Side chains at the interface of a minibinder and a DUF1684 protein

The target is a DUF1684 domain-containing protein from Archaea.

Target sequence: MTDADQFDADDWATQLRSNRTQKDEFFADHPQSPIPPEERDEFDGLSYFDPNPEYRVEAHVTVHDDPEADPVEMETSAGPNVRYLRIATFEFEVGGTEQTLTAYQQAVDGDEPLFVPFRDKTTGQQTYPDGRYMEFEADRALVDGDTFVLDFNLAYNPFCAYSETFACPLPPEENWLDVVIPAGERYEN

Starting binder sequence: RRRPRRRRVWRFVQPRRTIYLILEEDGRDYAVIVYRDGRVRRFDDVLEALRRVMGAIPNPNKPPPQ

All structures and outcomes here are computed predictions, and none has been tested by experiment.

Trial 1 puts tryptophan in place of Val9 and alanine in place of Leu50 in the binder. Checked in silico, the pair looks like a large downgrade. Val9, on the first strand, only grazes target Gln22, whereas Leu50, on the helix, rests against target Phe26 and Phe159. The variant cannot be placed reliably, so its contacts are unknown. Alanine is probably too short to cover those rings, though the bulky tryptophan may also interfere. The starting design remains the current lead.

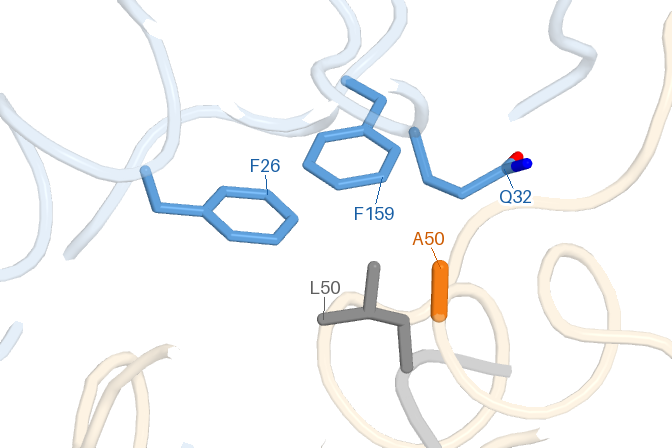
Alanine in place of binder Leu50, near target Phe26, Gln32 and Phe159, with the old side chain gray, the new one orange and target residues blue. Dashes in these pictures mark polar contacts in a single prediction; a bond that most other predictions lack is treated as absent in the text.

Trial 2 uses isoleucine in place of Val46 and asparagine in place of Ile57. I'd call this a loser for predicted binding, by a wide margin. Val46 on the binder's helix touches target Phe26, His30 and Gln32. In the following loop, Ile57 lies against target Val82, Ala167 and Pro169, with a backbone hydrogen bond to Ala167. No dependable complex emerges. A polar amide would plausibly suit that nonpolar patch poorly, but crowding at position 46 is also possible.

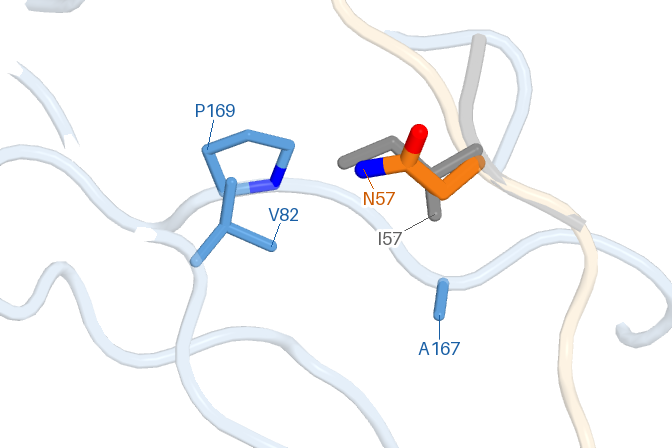
Asparagine in place of binder Ile57, beside target Val82, Ala167 and Pro169.

Trial 3 has proline in place of Arg17 and tyrosine in place of Leu23. Once both are in, the binder is predicted to hold the target far more loosely. On the second strand, Arg17 forms salt bridges with target Glu135 and Glu137, and Leu23 meets target Pro31. The variant's position is uncertain. Proline removes both the positive charge and a backbone NH that strands use for pairing, so it may harm fold and interface together, while tyrosine may be too large for its site.

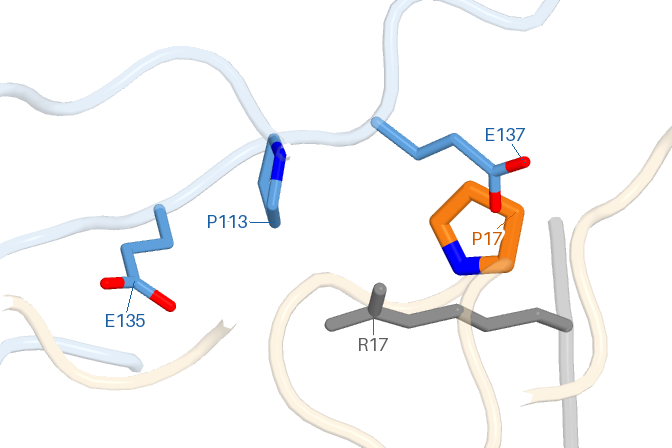
Proline in place of binder Arg17, with target Pro113, Glu135 and Glu137.

Trial 4 carries alanine in place of Tyr35 and glutamate in place of Arg52. Assessed against the target, it shows a large loss in predicted affinity. Tyr35, on the third strand, leans on target Glu137, while Arg52 on the helix just brushes target Glu112 and Pro113. There is no trustworthy model of the new contacts. Alanine gives up a packing surface, and glutamate may be repelled by this acidic part of the target.

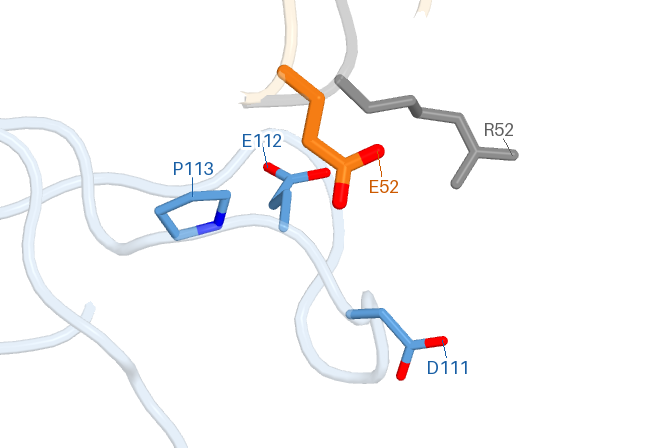
Glutamate in place of binder Arg52, near target Asp111, Glu112 and Pro113.

Trial 5 introduces tryptophan in place of Met54 and serine in place of Gly55, which increases the binder's predicted affinity. At the end of the helix, Met54 touches target Tyr156, but the broad tryptophan ring also reaches Lys23, Phe26, Phe27 and Phe159, and its backbone hydrogen bonds to target Glu135. Gly55 hardly meets target Pro169, whereas serine settles against target Phe115 and Tyr133, with backbone hydrogen bonds to Glu135 and Tyr156.

Elsewhere, binder Arg52 gains a salt bridge to target Asp111, binder Arg41 loses some contact with that aspartate, and binder Arg17 loses its bridge to Glu135. Fuller packing and new hydrogen bonds probably explain the gain, though neither change can be credited alone. This variant becomes the current lead.

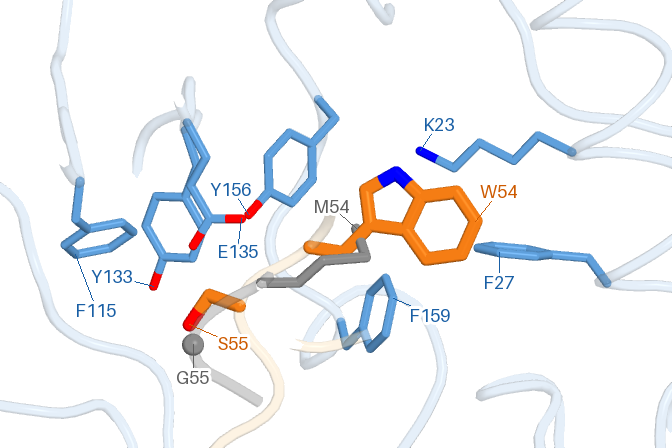
Tryptophan in place of binder Met54 and serine in place of Gly55, among target Lys23, Phe27, Phe115, Tyr133, Glu135, Tyr156 and Phe159.

Trial 6 puts isoleucine in place of Phe12 and arginine in place of Leu50. By computation, this looks like a severe downgrade. In the current lead, Phe12 on the first strand lies along target Gln22 and Lys23, and Leu50 covers target Phe26. The variant finds no convincing placement. Burying a charge at position 50 is likely to be costly, and losing the flat ring at position 12 may add to the damage.

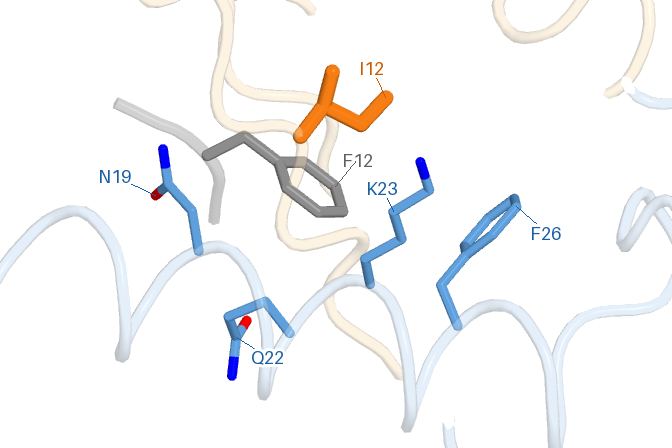
Isoleucine in place of binder Phe12, overlaid on the earlier design's pose, with target Asn19, Gln22, Lys23 and Phe26.

Trial 7 uses histidine in place of Arg16 and isoleucine in place of Trp54. I'd call the pair neutral for predicted binding, and the current lead stays. Loop residue 16 trades a salt bridge with target Asp139 for packing and a hydrogen bond at target Glu137, and no longer holds a like charge near target Arg140. Ile54 touches only target Glu135 and Phe159, and binder Leu50 loses target Phe26. Either the large ring is dispensable here or the histidine makes up for it.

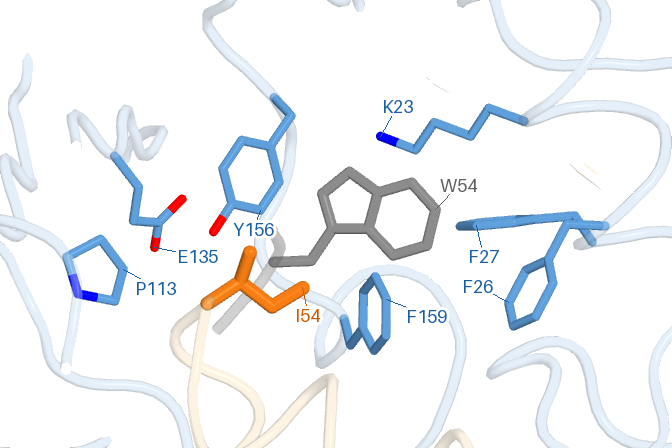
Isoleucine in place of binder Trp54, with target Lys23, Phe26, Phe27, Glu135, Tyr156 and Phe159.

Trial 8 has tyrosine in place of Trp54 and glutamine in place of Ile57. With these installed, the binder is expected to bind much more loosely. The changes affect both the ring lodged in the target's aromatic cluster and the loop side chain resting on target Pro169, and no reliable pose results. Since position 54 has just accepted a smaller residue, suspicion falls on this second polar replacement at position 57, although tyrosine is not cleared.

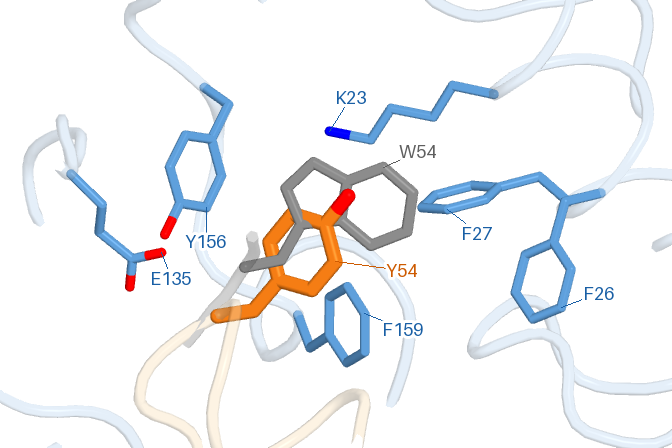
Tyrosine in place of binder Trp54, among target Lys23, Phe26, Phe27, Glu135, Tyr156 and Phe159.

Trial 9 carries histidine in place of Arg52 and valine in place of Trp54. Modelled against the target, it shows essentially no change in affinity and is not kept. Arg52 has salt bridges to target Asp111 and Glu137, whereas histidine merely skims target Glu112 and Pro113. Valine still reaches target Tyr156 and Phe159 but gives up the tryptophan's other partners. The lost contacts do not explain so even an outcome.

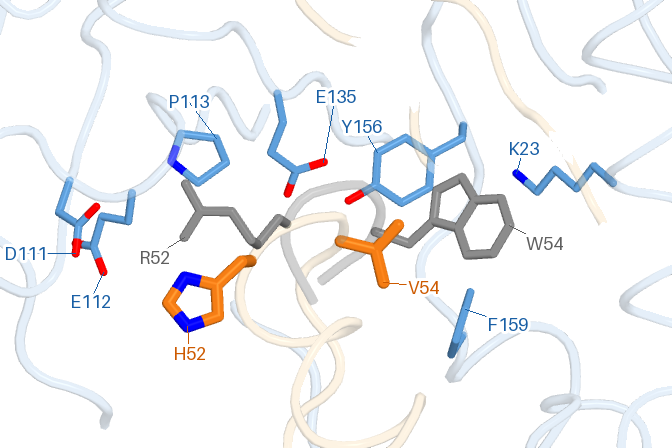
Valine in place of binder Trp54 and histidine in place of Arg52, with target Asp111, Glu112, Pro113, Tyr156 and Phe159.

Trial 10 introduces tyrosine in place of Leu50 and alanine in place of Ser55, which sharply decreases predicted affinity. In the current lead, Leu50 sits on target Phe26 and Ser55 fits against target Phe115 and Tyr133. The variant's binding geometry is unresolved. Tyrosine may overfill the space beside the helix, or the serine hydroxyl may matter to the loop, and this pair cannot separate the two explanations.

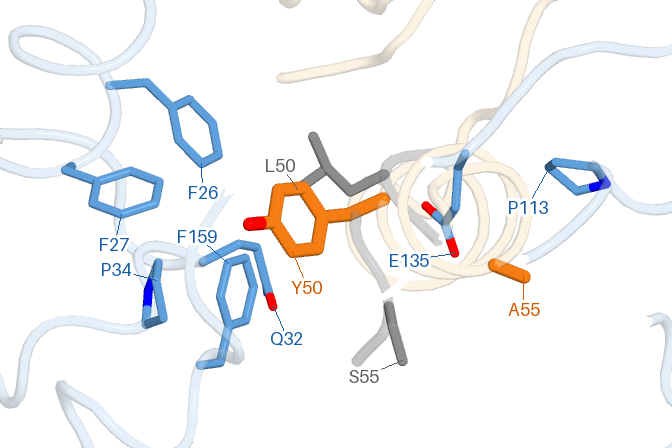
Alanine in place of binder Ser55 and tyrosine in place of Leu50, overlaid on the earlier design's pose, near target Phe26, Phe27, Glu135 and Phe159.

Trial 11 puts tyrosine in place of Trp10 and leucine in place of Asn59. Checked in silico, this looks like an upgrade. On the first strand, tyrosine keeps the tryptophan's contacts with target Glu25, Phe26 and His30. In the last loop, leucine gives up a hydrogen bond to the backbone of target Glu164, retains the contacts with Thr165 and Phe166, and adds nonpolar packing against Ala78 and Ala167.

Binder Leu50 also regains target Phe159, and Ser55 gains a hydrogen bond to target Glu135 as the backbone of Trp54 loses one. Either change, or these small adjustments, could account for the gain. Both changes enter the current lead.

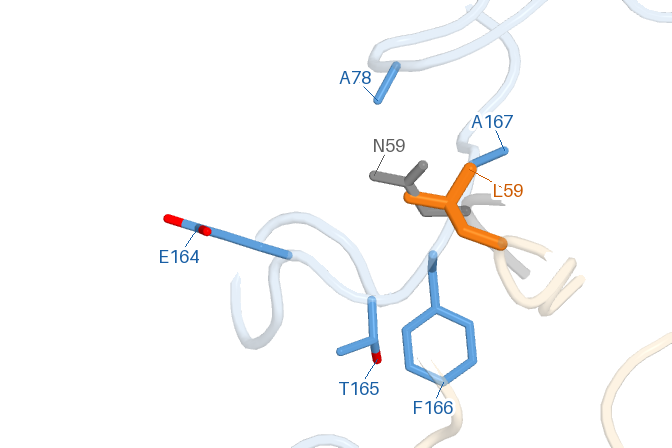
Leucine in place of binder Asn59, beside target Ala78, Glu164, Thr165, Phe166 and Ala167.

Trial 12 uses methionine in place of Trp54 and asparagine in place of Leu59. I'd call this a heavy loser for predicted binding. Methionine keeps target Tyr156 and Phe159 but misses Lys23 and Phe26, and binder Ser55 slips off target Tyr133. Asparagine recovers its hydrogen bond to target Glu164 while losing Ala78 and Ala167. Flexible methionine may support this region less well than tryptophan or the branched isoleucine and valine, but the change at position 59 could contribute too.

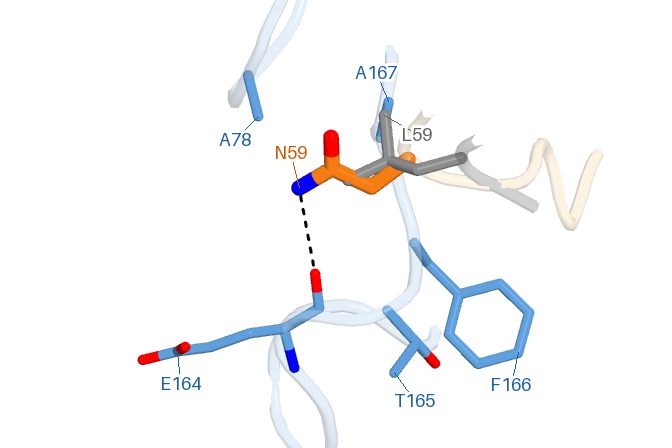
Asparagine in place of binder Leu59, with target Ala78, Glu164, Thr165, Phe166 and Ala167.

Trial 13 has alanine in place of both Leu21 and Pro63. Once these are made, the modelled binder holds the target far more weakly. Leu21, on the second strand, presses on target Phe26, while Pro63 in the tail scarcely reaches target Thr165. No clear bound arrangement is found. Lost hydrophobic cover over Phe26 seems the likelier cause, although removing proline could also loosen the tail.

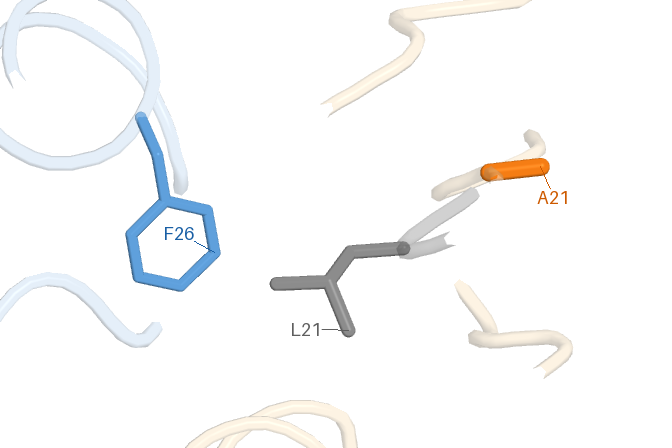
Alanine in place of binder Leu21, overlaid on the earlier design's pose, next to target Phe26.

Trial 14 carries asparagine in place of both Arg52 and Leu59. Evaluated against the target, it shows a gain in predicted affinity. Arg52 hydrogen bonds to the backbone of target Asp111 and rests on Pro113, whereas Asn52 makes only glancing contact there. Binder Arg41 takes up a hydrogen bond to that backbone and loses its salt bridge to Asp111. Asn59 again exchanges nonpolar packing for the bond to target Glu164.

The contacts offer no obvious reason for the gain. However, trial 12 shares the change at position 59, so the opposite outcomes suggest that methionine at 54 hurts, asparagine at 52 helps, or both. This variant becomes the current lead.

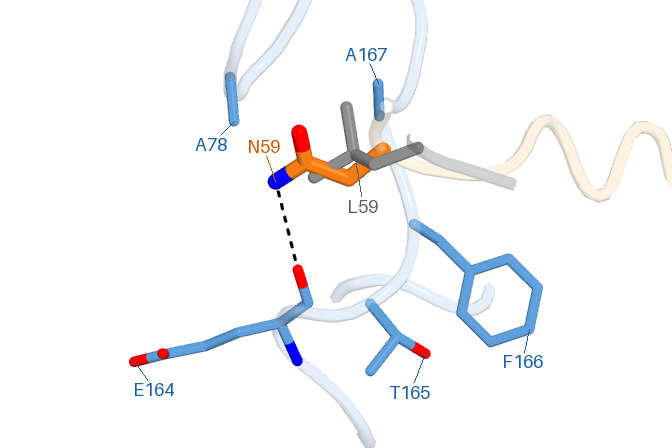
Asparagine in place of binder Leu59, alongside target Ala78 and Glu164 through Ala167.

Trial 15 introduces isoleucine in place of Leu23 and valine in place of Leu50, which greatly decreases predicted affinity. Ile23 keeps the leucine's contacts with target His30 and Pro31, but Val50 touches target Phe159 instead of Phe26. Salt bridges from binder Arg8 to target Asp29 and from binder Arg36 to target Asp139 disappear, and binder Arg39 comes near the like charge of target Arg140. Valine, shorter than leucine and less suited to a helix, is the more plausible cause, though it is not tested alone.

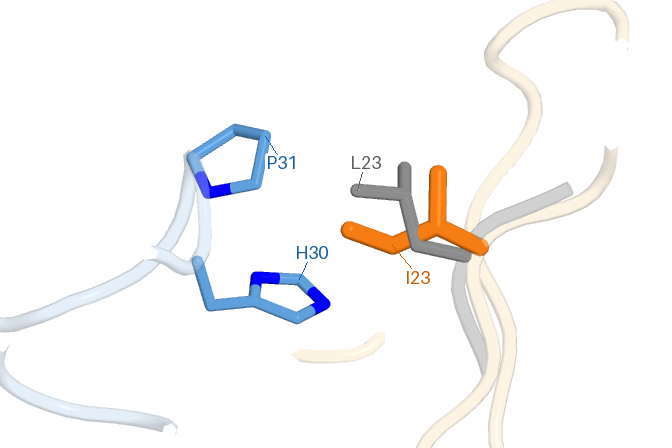
Isoleucine in place of binder Leu23, beside target His30 and Pro31.

The best design overall is that of trial 14, which ranks far above the start and has a confidently predicted interface. It carries tyrosine in place of Trp10, asparagine in place of Arg52, tryptophan in place of Met54 and serine in place of Gly55.

Final binder sequence: RRRPRRRRVYRFVQPRRTIYLILEEDGRDYAVIVYRDGRVRRFDDVLEALRNVWSAIPNPNKPPPQ

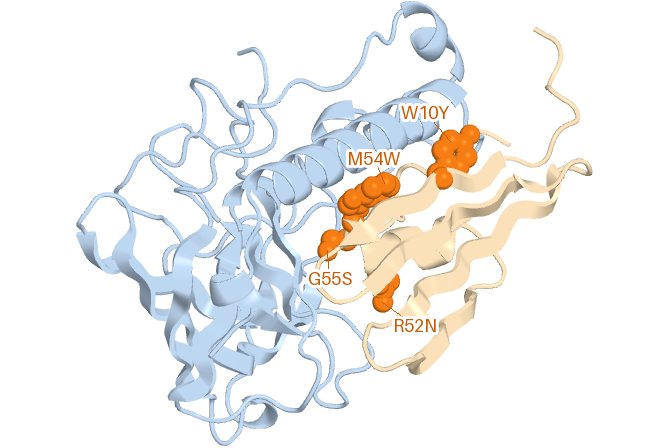
The whole final complex, with the target pale blue, the binder pale orange and the side chains that differ from the start as orange spheres.

The predictions favor a binder that covers the target's aromatic surface at Phe26, Tyr156 and Phe159 with well-fitting hydrophobic side chains. On the binder, that means leucine at positions 21 and 50, and tryptophan at 54, where isoleucine and valine also appear tolerable. Beside them, a small polar serine at 55 suits target Phe115, Tyr133 and Glu135. The following loop pairs its backbone with target Thr165 and Ala167, favoring nonpolar isoleucine at 57 while accepting asparagine or leucine at 59. Around this core, the best design has aromatic rings at binder positions 10 and 12, a neutral asparagine at 52, and arginines facing target Asp29, Glu137 and Asp139.

Because all changes come in pairs, advice on single positions is inferred. The most consistent warning is against replacing binder Leu50, since variants with alanine, valine, arginine or tyrosine there all fare far worse. The predictions also discourage a polar side chain at 57 and a return to methionine at 54, and more tentatively proline at 17, a negative charge at 52, replacing Leu23, or trimming positions 21, 35 or 55 to alanine.